# Side chains at the interface of a minibinder and an RNA polymerase alpha domain

The target is a bacterial RNA polymerase alpha subunit C-terminal domain-containing protein.

Target sequence: MKIEILLERLASPAQRALSNADIKTLEELAKHTEREILDLHGIGKNAMAVIKTTLDEHGLSLKS

Starting binder sequence: MEKSLEELIKEAKELAKKLPEKKLKKFKKFIKKVVKKYAKELGVEEEFVLDTIDDLETAEDIVEYILDEVIDPELAKKIAKEMIEILKKLQ

Here is the predicted structure of the unmutated complex.
């Protein structure tokens, strides 16, 4: 699943954070822990909530 | 009549788009003071947020990032108002 379905729900700094980390799919994103994603510059609390919701809608979740 | 959070966010973003590039460093300096002032209420890792502000390349991205850290809408209004005052001062 292409990352663009998540990016369209995020503000610009969070979009840049994921793009700079070279994360191109929801499946690839799900291989990361919440801490690893929060450690990217530009991911705020609301962006993290949107990430979790979007992954859940596709049967995915961040790594424990 | 008090502005809504949506109106304040829109105003802050519009002012941030107009900020001269040469003022970005000073904007970052003032925004870091706002983050330090509200760090406990924000529930954020203060030093990480300050480092993120330094890494962001536009005032608009900084405004969007800081507001994205805020869950409480009343706190978001308060912070948005402070950002607007900073942006008006630096124009």
């Amino acid at each position: 699943m292409k990352i663009e379905i998540l990016l369209e729900r995020l503000a610009s700094p969070a979009q840049r954070a994921l793009s700079n980390a070279d994360i191109k799919t929801l499946e690839e994103l799900a291989k990361h822990t919440e801490r690893e994603i929060l450690d990217l510059h530009g991911i705020g609390k609301n962006a993290m909530a949107v990430i979790k919701t979007t992954l859940d809608e596709h049967g995915l979740s961040l790594k424990s | 009549m008090e502005k809504s959070l949506e109106e304040l966010i829109k105003e802050a973003k519009e002012l941030a788009k107009k900020l001269p590039e040469k003022k970005l460093k000073k904007f970052k300096k003032f925004i870091k003071k706002v983050v330090k002032k509200y760090a406990k209420e924000l529930g954020v890792e203060e030093e990480f947020v300050l480092d993120t502000i330094d890494d962001l390349e536009t005032a608009e991205d900084i405004v969007e990032y800081i507001l994205d850290e805020v869950i409480d809408p009343e706190l978001a209004k308060k912070i948005a108002k402070e950002m607007i005052e900073i942006l008006k001062k630096l124009q």

Every structure and every effect on binding described here is predicted by computation, and none is measured.

## Helix 4, its preceding loop and helix 2

For D61->L, in binder helix 4, the model expects binding to fall relative to the parent sequence, meaning the best design so far, here the starting one. Binder D61 forms a salt bridge with target R16, hydrogen bonds to target S12 and rests against target P13. Leucine is similar in size but can make neither polar interaction, which probably explains the loss. The model cannot place this variant on the target reliably, and D61 stays.

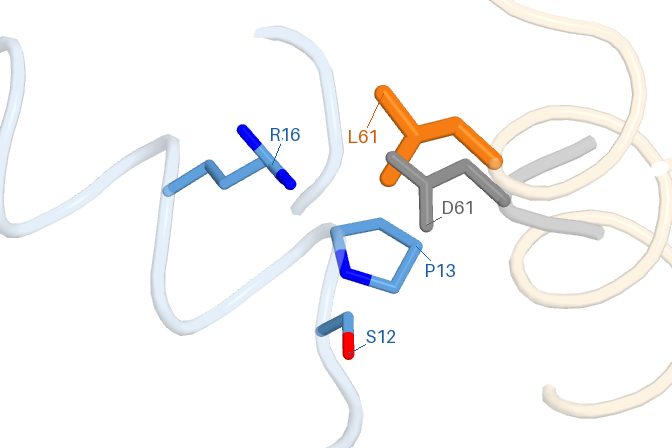
D61->L is shown with target S12, P13 and R16, with the old side chain in gray, the new one in orange and the target's residues in blue. These views use one predicted model apiece and draw its polar contacts as dashes; the discussion ignores those that don't recur across predictions.

Given L56->M, in the binder loop between helices 3 and 4, the model would expect diminished binding. The leucine only grazes target P13, yet with methionine the bound arrangement becomes uncertain. So light a contact does not explain the result. One possibility is that branched leucine holds the loop in a shape that flexible methionine supports less well. The parent sequence keeps L56.

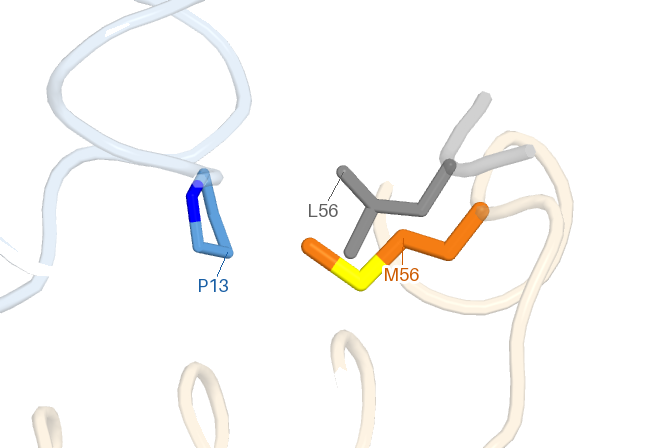
The binder's L56->M replacement is drawn beside target P13.

The prediction for E69->K, in binder helix 4, is that binding is sharply down. The glutamate lies against target G44, while the lysine variant finds no dependable position on the target. This replacement reverses a charge close to target K45, so repulsion between the lysines is a plausible cause. It is not carried forward.

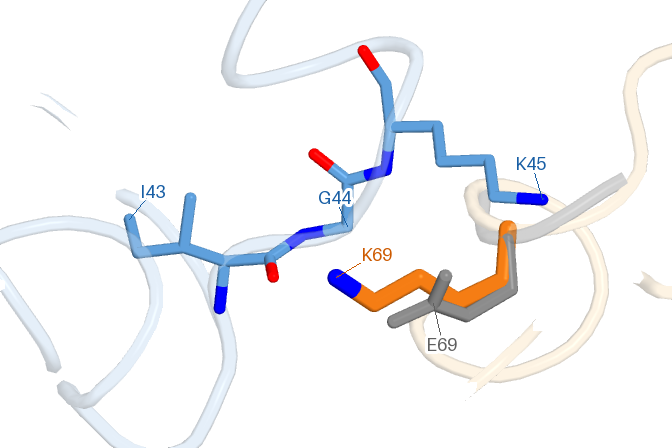
The E69->K variant is overlaid on the pose of the parent sequence, with target I43, G44 and K45.

Following L42->Y, in binder helix 2, predicted binding to the target is reduced. Binder L42 hydrogen bonds to target K45 through its backbone, which tyrosine could in principle do too. Even so, no convincing complex emerges. A bulky ring may disturb the local packing that positions this backbone, although the contacts alone do not show it. Leucine is retained.

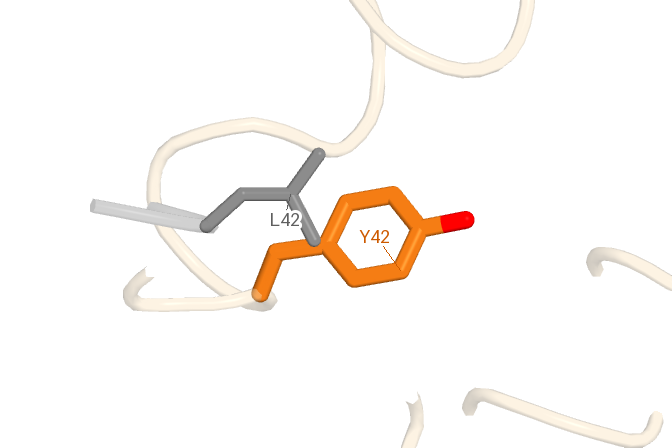
A close-up shows L42->Y, with no target residue near enough to be drawn.

The L56->K variant, modelled with the target, appears to be a much weaker binder. The loop leucine's faint contact with target P13 gives way to a complex too uncertain to interpret. Methionine at least preserves the nonpolar character of this position, whereas lysine changes both shape and charge, which may be why it costs more. The parent sequence is unchanged.

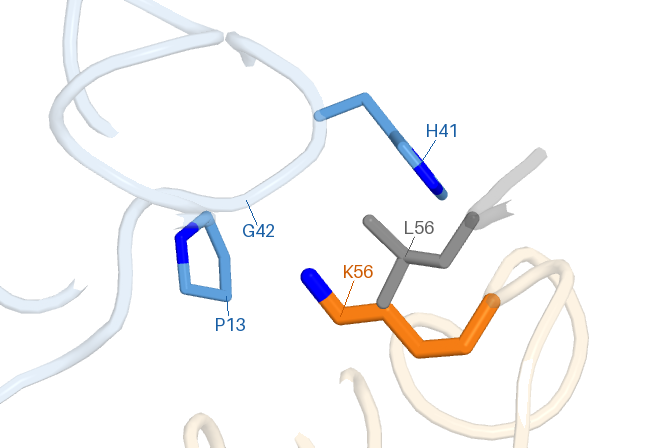
L56->K appears alongside target P13, H41 and G42.

## Helix 3 and the target surface around H41

For F48->E, in binder helix 3, the model expects binding to hold about level. The phenylalanine ring lies against target D39 and H41. Glutamate gives up that packing and forms a salt bridge with target R35, but it also brings its negative charge close to target D39. The gain and the costs seem to cancel, a reminder to judge a new salt bridge together with its neighbors. The parent sequence keeps its phenylalanine.

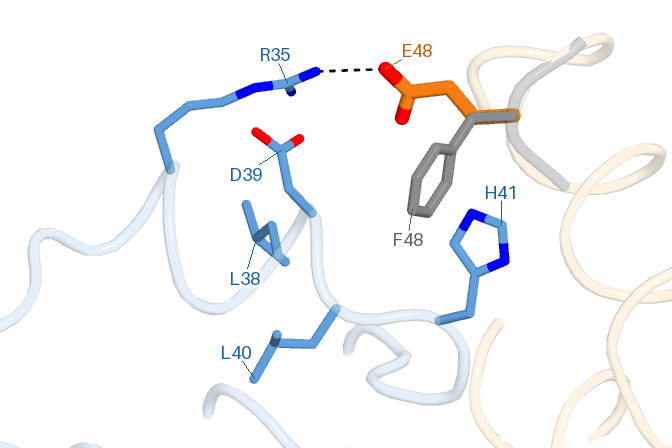
F48->E is shown among target R35, L38, D39, L40 and H41.

Given T52->H, one turn along the same helix, the model would expect greatly diminished binding. The compact threonine sits against target H41, and with histidine in its place the binder no longer docks in a credible way. A reasonable inference is that there is too little room here for an imidazole ring. The replacement is dropped.

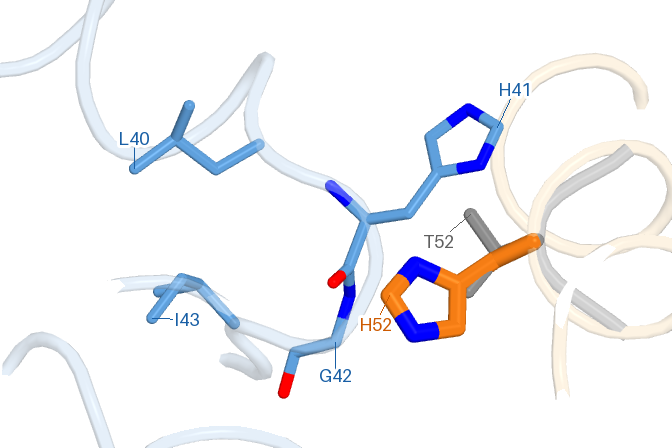
The T52->H variant is superimposed on the pose of the parent sequence, with target L40, H41, G42 and I43.

The call for D55->S, further along binder helix 3, is that predicted binding is up by a wide margin. Aspartate presses against target H41, while the smaller, neutral serine only brushes it. The new contacts appear elsewhere: binder T52 gains a hydrogen bond to target H41, and binder E69 gains one to the backbone of target K45. Removing bulk or charge at position 55 may let the whole binder settle into a better fit. This variant becomes the parent sequence.

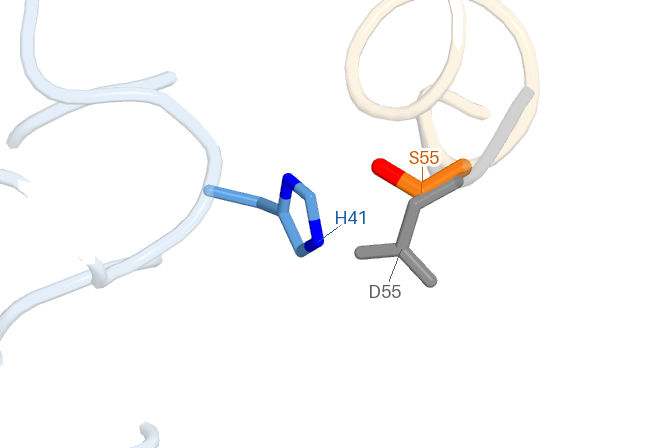
The binder's D55->S replacement is drawn next to target H41.

Following F48->H, in helix 3 of the new parent sequence, computed binding is enhanced. Like phenylalanine, histidine leans on target D39, but it also hydrogen bonds to the backbone of target L38 and L40. It probably suits this site because it combines a flat ring with nitrogens that can pair with exposed backbone groups, and it avoids glutamate's negative charge.

There are apparent costs: binder T52 loses its hydrogen bond to target H41, and binder E45 now lies near the similarly charged target D39. The predicted balance is still favorable, so the parent sequence now carries D55->S + F48->H.

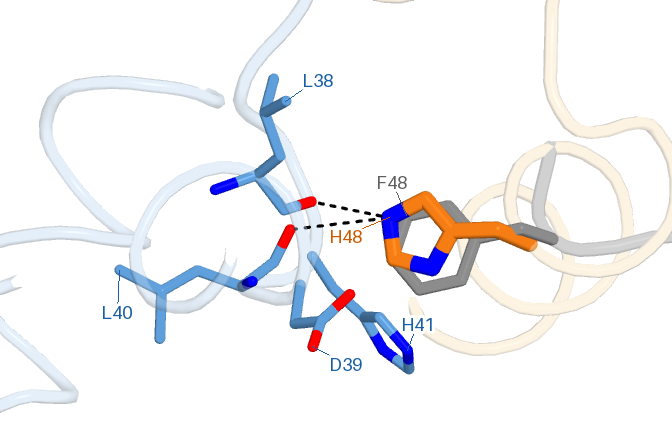
F48->H is shown with target L38, D39, L40 and H41.

## The helices on either side of helix 3

The K81->R variant, modelled in complex with the target, seems no different as a binder. Position 81 is in binder helix 5, where neither lysine nor arginine makes a lasting contact with the target. Exchanging one long, positive side chain for another here presumably leaves the interface undisturbed. K81 stays.

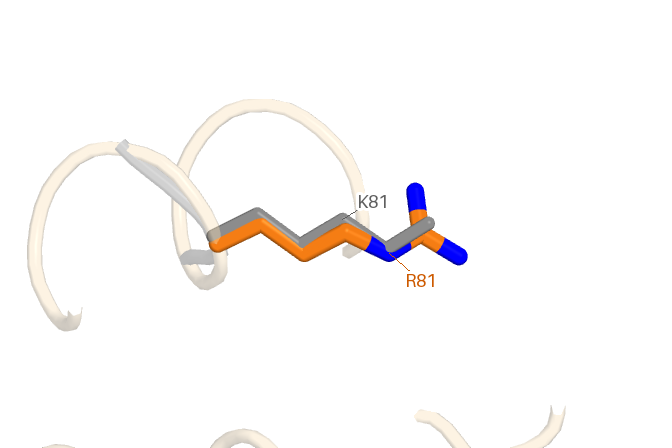
K81->R is shown without target residues, as none lies close enough.

For L42->F, in binder helix 2, the model expects binding to fall steeply. The parent sequence has a backbone hydrogen bond from L42 to target K45, but the variant yields no trustworthy bound structure. Since tyrosine and phenylalanine both fare worse than leucine, the aromatic ring is a likelier cause than tyrosine's hydroxyl. They are tested in different parent sequences, so the sizes of their losses are not directly comparable. L42 is kept.

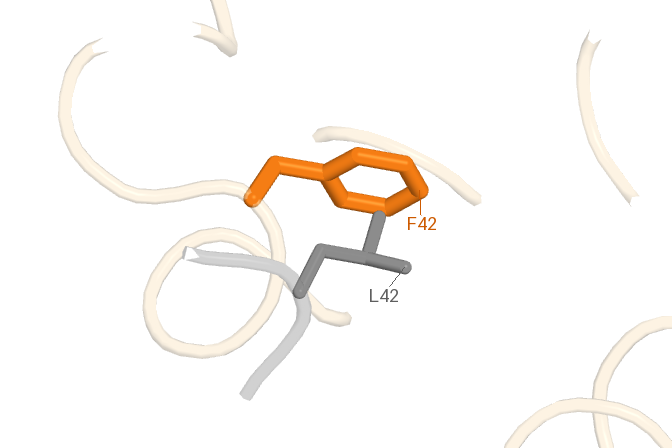
The L42->F variant is laid over the pose of the parent sequence, with no target residue within drawing range.

Given D61->I, in binder helix 4, the model would expect much weaker binding. In the current parent sequence, the aspartate touches target P13 and pairs with the positive charge of target R16. With isoleucine, as with leucine earlier, the binder's placement becomes doubtful. Both results suggest that a nonpolar side chain beside the target proline cannot make up for the salt bridge. D61 remains.

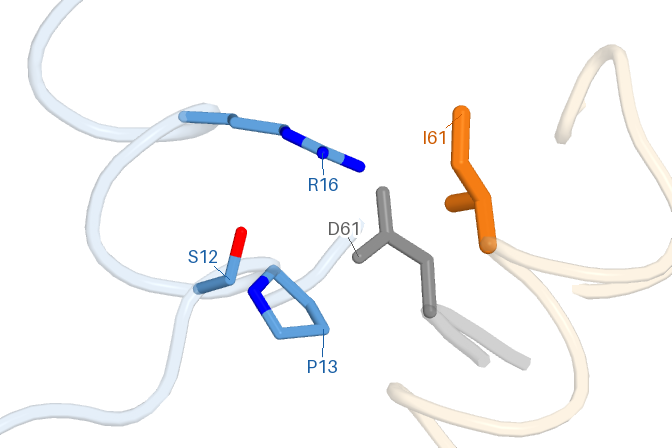
D61->I appears with target S12, P13 and R16.

For E69->W, also in helix 4, the forecast is that binding is down. Glutamate rests on target G44 and hydrogen bonds to the backbone of target K45. Tryptophan spreads across target I43, G44 and K45 but lacks that bond, and the backbone hydrogen bond from binder G43 to target K45 disappears too. Broader packing apparently does not repay the lost polar contacts. Together with the lysine result, this points to a preference for glutamate, which is retained.

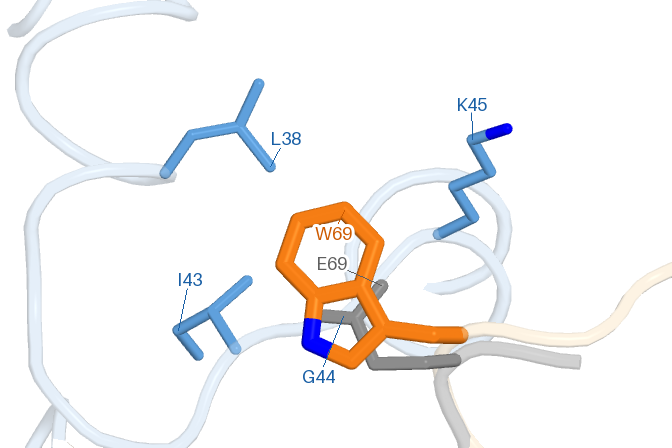
E69->W is drawn with target L38, I43, G44 and K45.

## The loops and the periphery

Following L56->F, in the loop after binder helix 3, predicted binding is strongly reduced. Phenylalanine makes fuller contact with target P13 than the glancing leucine does, so the contacts do not account for the decline. Methionine, lysine and phenylalanine all do worse here despite their different chemistry, which suggests that leucine's particular shape matters, perhaps to the binder's own fold. The replacement is not adopted.

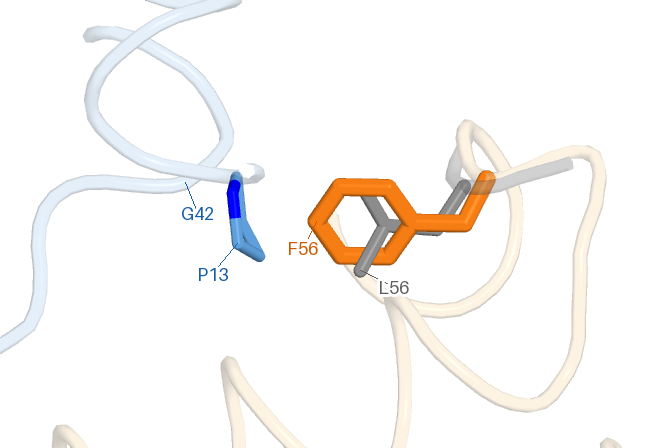
L56->F is shown beside target P13 and G42.

The F30->L variant, as modelled, appears to bind about as well as the parent sequence. Neither side chain at this position in binder helix 2 touches the target consistently. Leucine is smaller but still hydrophobic, and it may preserve whatever internal packing the phenylalanine provides. With no clear gain, F30 stays.

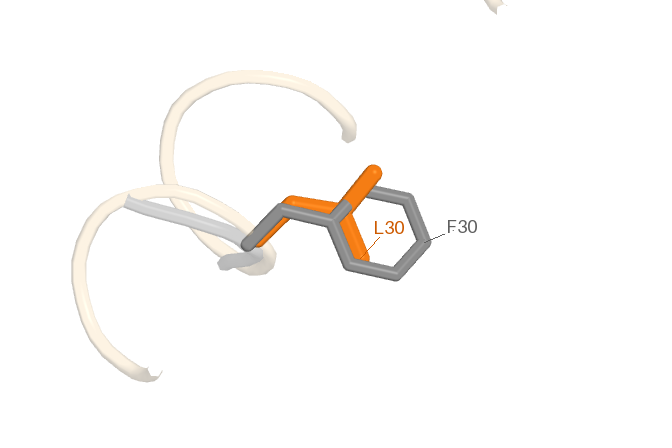
A close-up shows F30->L, with the target too distant for any of its residues to be drawn.

For E45->D, in the loop between binder helices 2 and 3, the model expects binding to hold roughly steady. The glutamate sits near the negative charge of target D39, while the shorter aspartate has no persistent target contact. Removing that close approach brings no evident benefit, perhaps because the repulsion is mild to begin with. The parent sequence keeps E45.

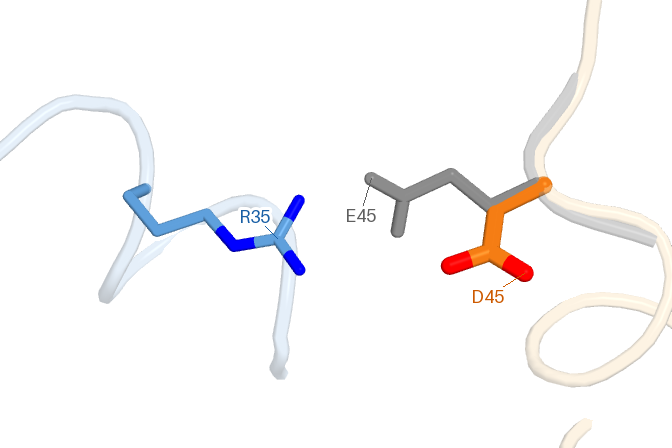
The binder's E45->D replacement is drawn with target R35.

## The interface as a whole

The best design overall carries D55->S + F48->H. It is predicted to bind far better than the starting design, and the model has moderate confidence in its interface.

Final binder sequence: MEKSLEELIKEAKELAKKLPEKKLKKFKKFIKKVVKKYAKELGVEEEHVLDTIDSLETAEDIVEYILDEVIDPELAKKIAKEMIEILKKLQ

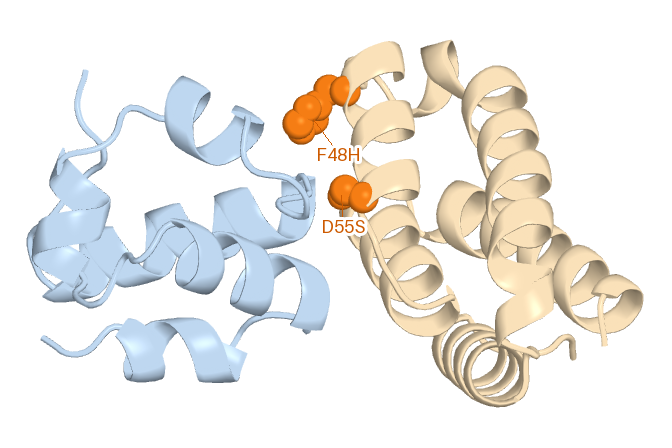
The whole final complex shows the target in pale blue and the binder in pale orange, with the side chains from D55->S + F48->H as orange spheres.

The predictions favor a binder whose helix 4 offers acidic side chains at specific places. Binder D61 pairs with target R16, and binder E69 reaches the backbone of target K45. Binder D68 hydrogen bonds along the target stretch from G44 to A47, where the start of a helix offers a natural site for a carboxylate. Binder E64 and Y65 cover target P13, while binder G43, V70 and I71 help hold target K45 and N46. The roles of D68 and these supporting residues are inferred from the modelled structure alone, since no variant replaces them.

Along binder helix 3, the predictions favor polar side chains of modest size. Histidine at position 48 bonds to the backbone of target L38 and L40. Threonine at 52 and serine at 55 sit against target H41, and in the final model the serine also hydrogen bonds to it. Leucine is preferred at binder positions 42 and 56, even though those side chains have little direct contact with the target.

On the binder, the predictions argue against aliphatic side chains at 61, a positive charge or a bulky ring at 69, aromatic rings at 42 and 52, and longer or larger side chains at 56. In these models, the target favors well-placed hydrogen bonds and matched charges over added bulk, with small, neutral side chains facing its H41.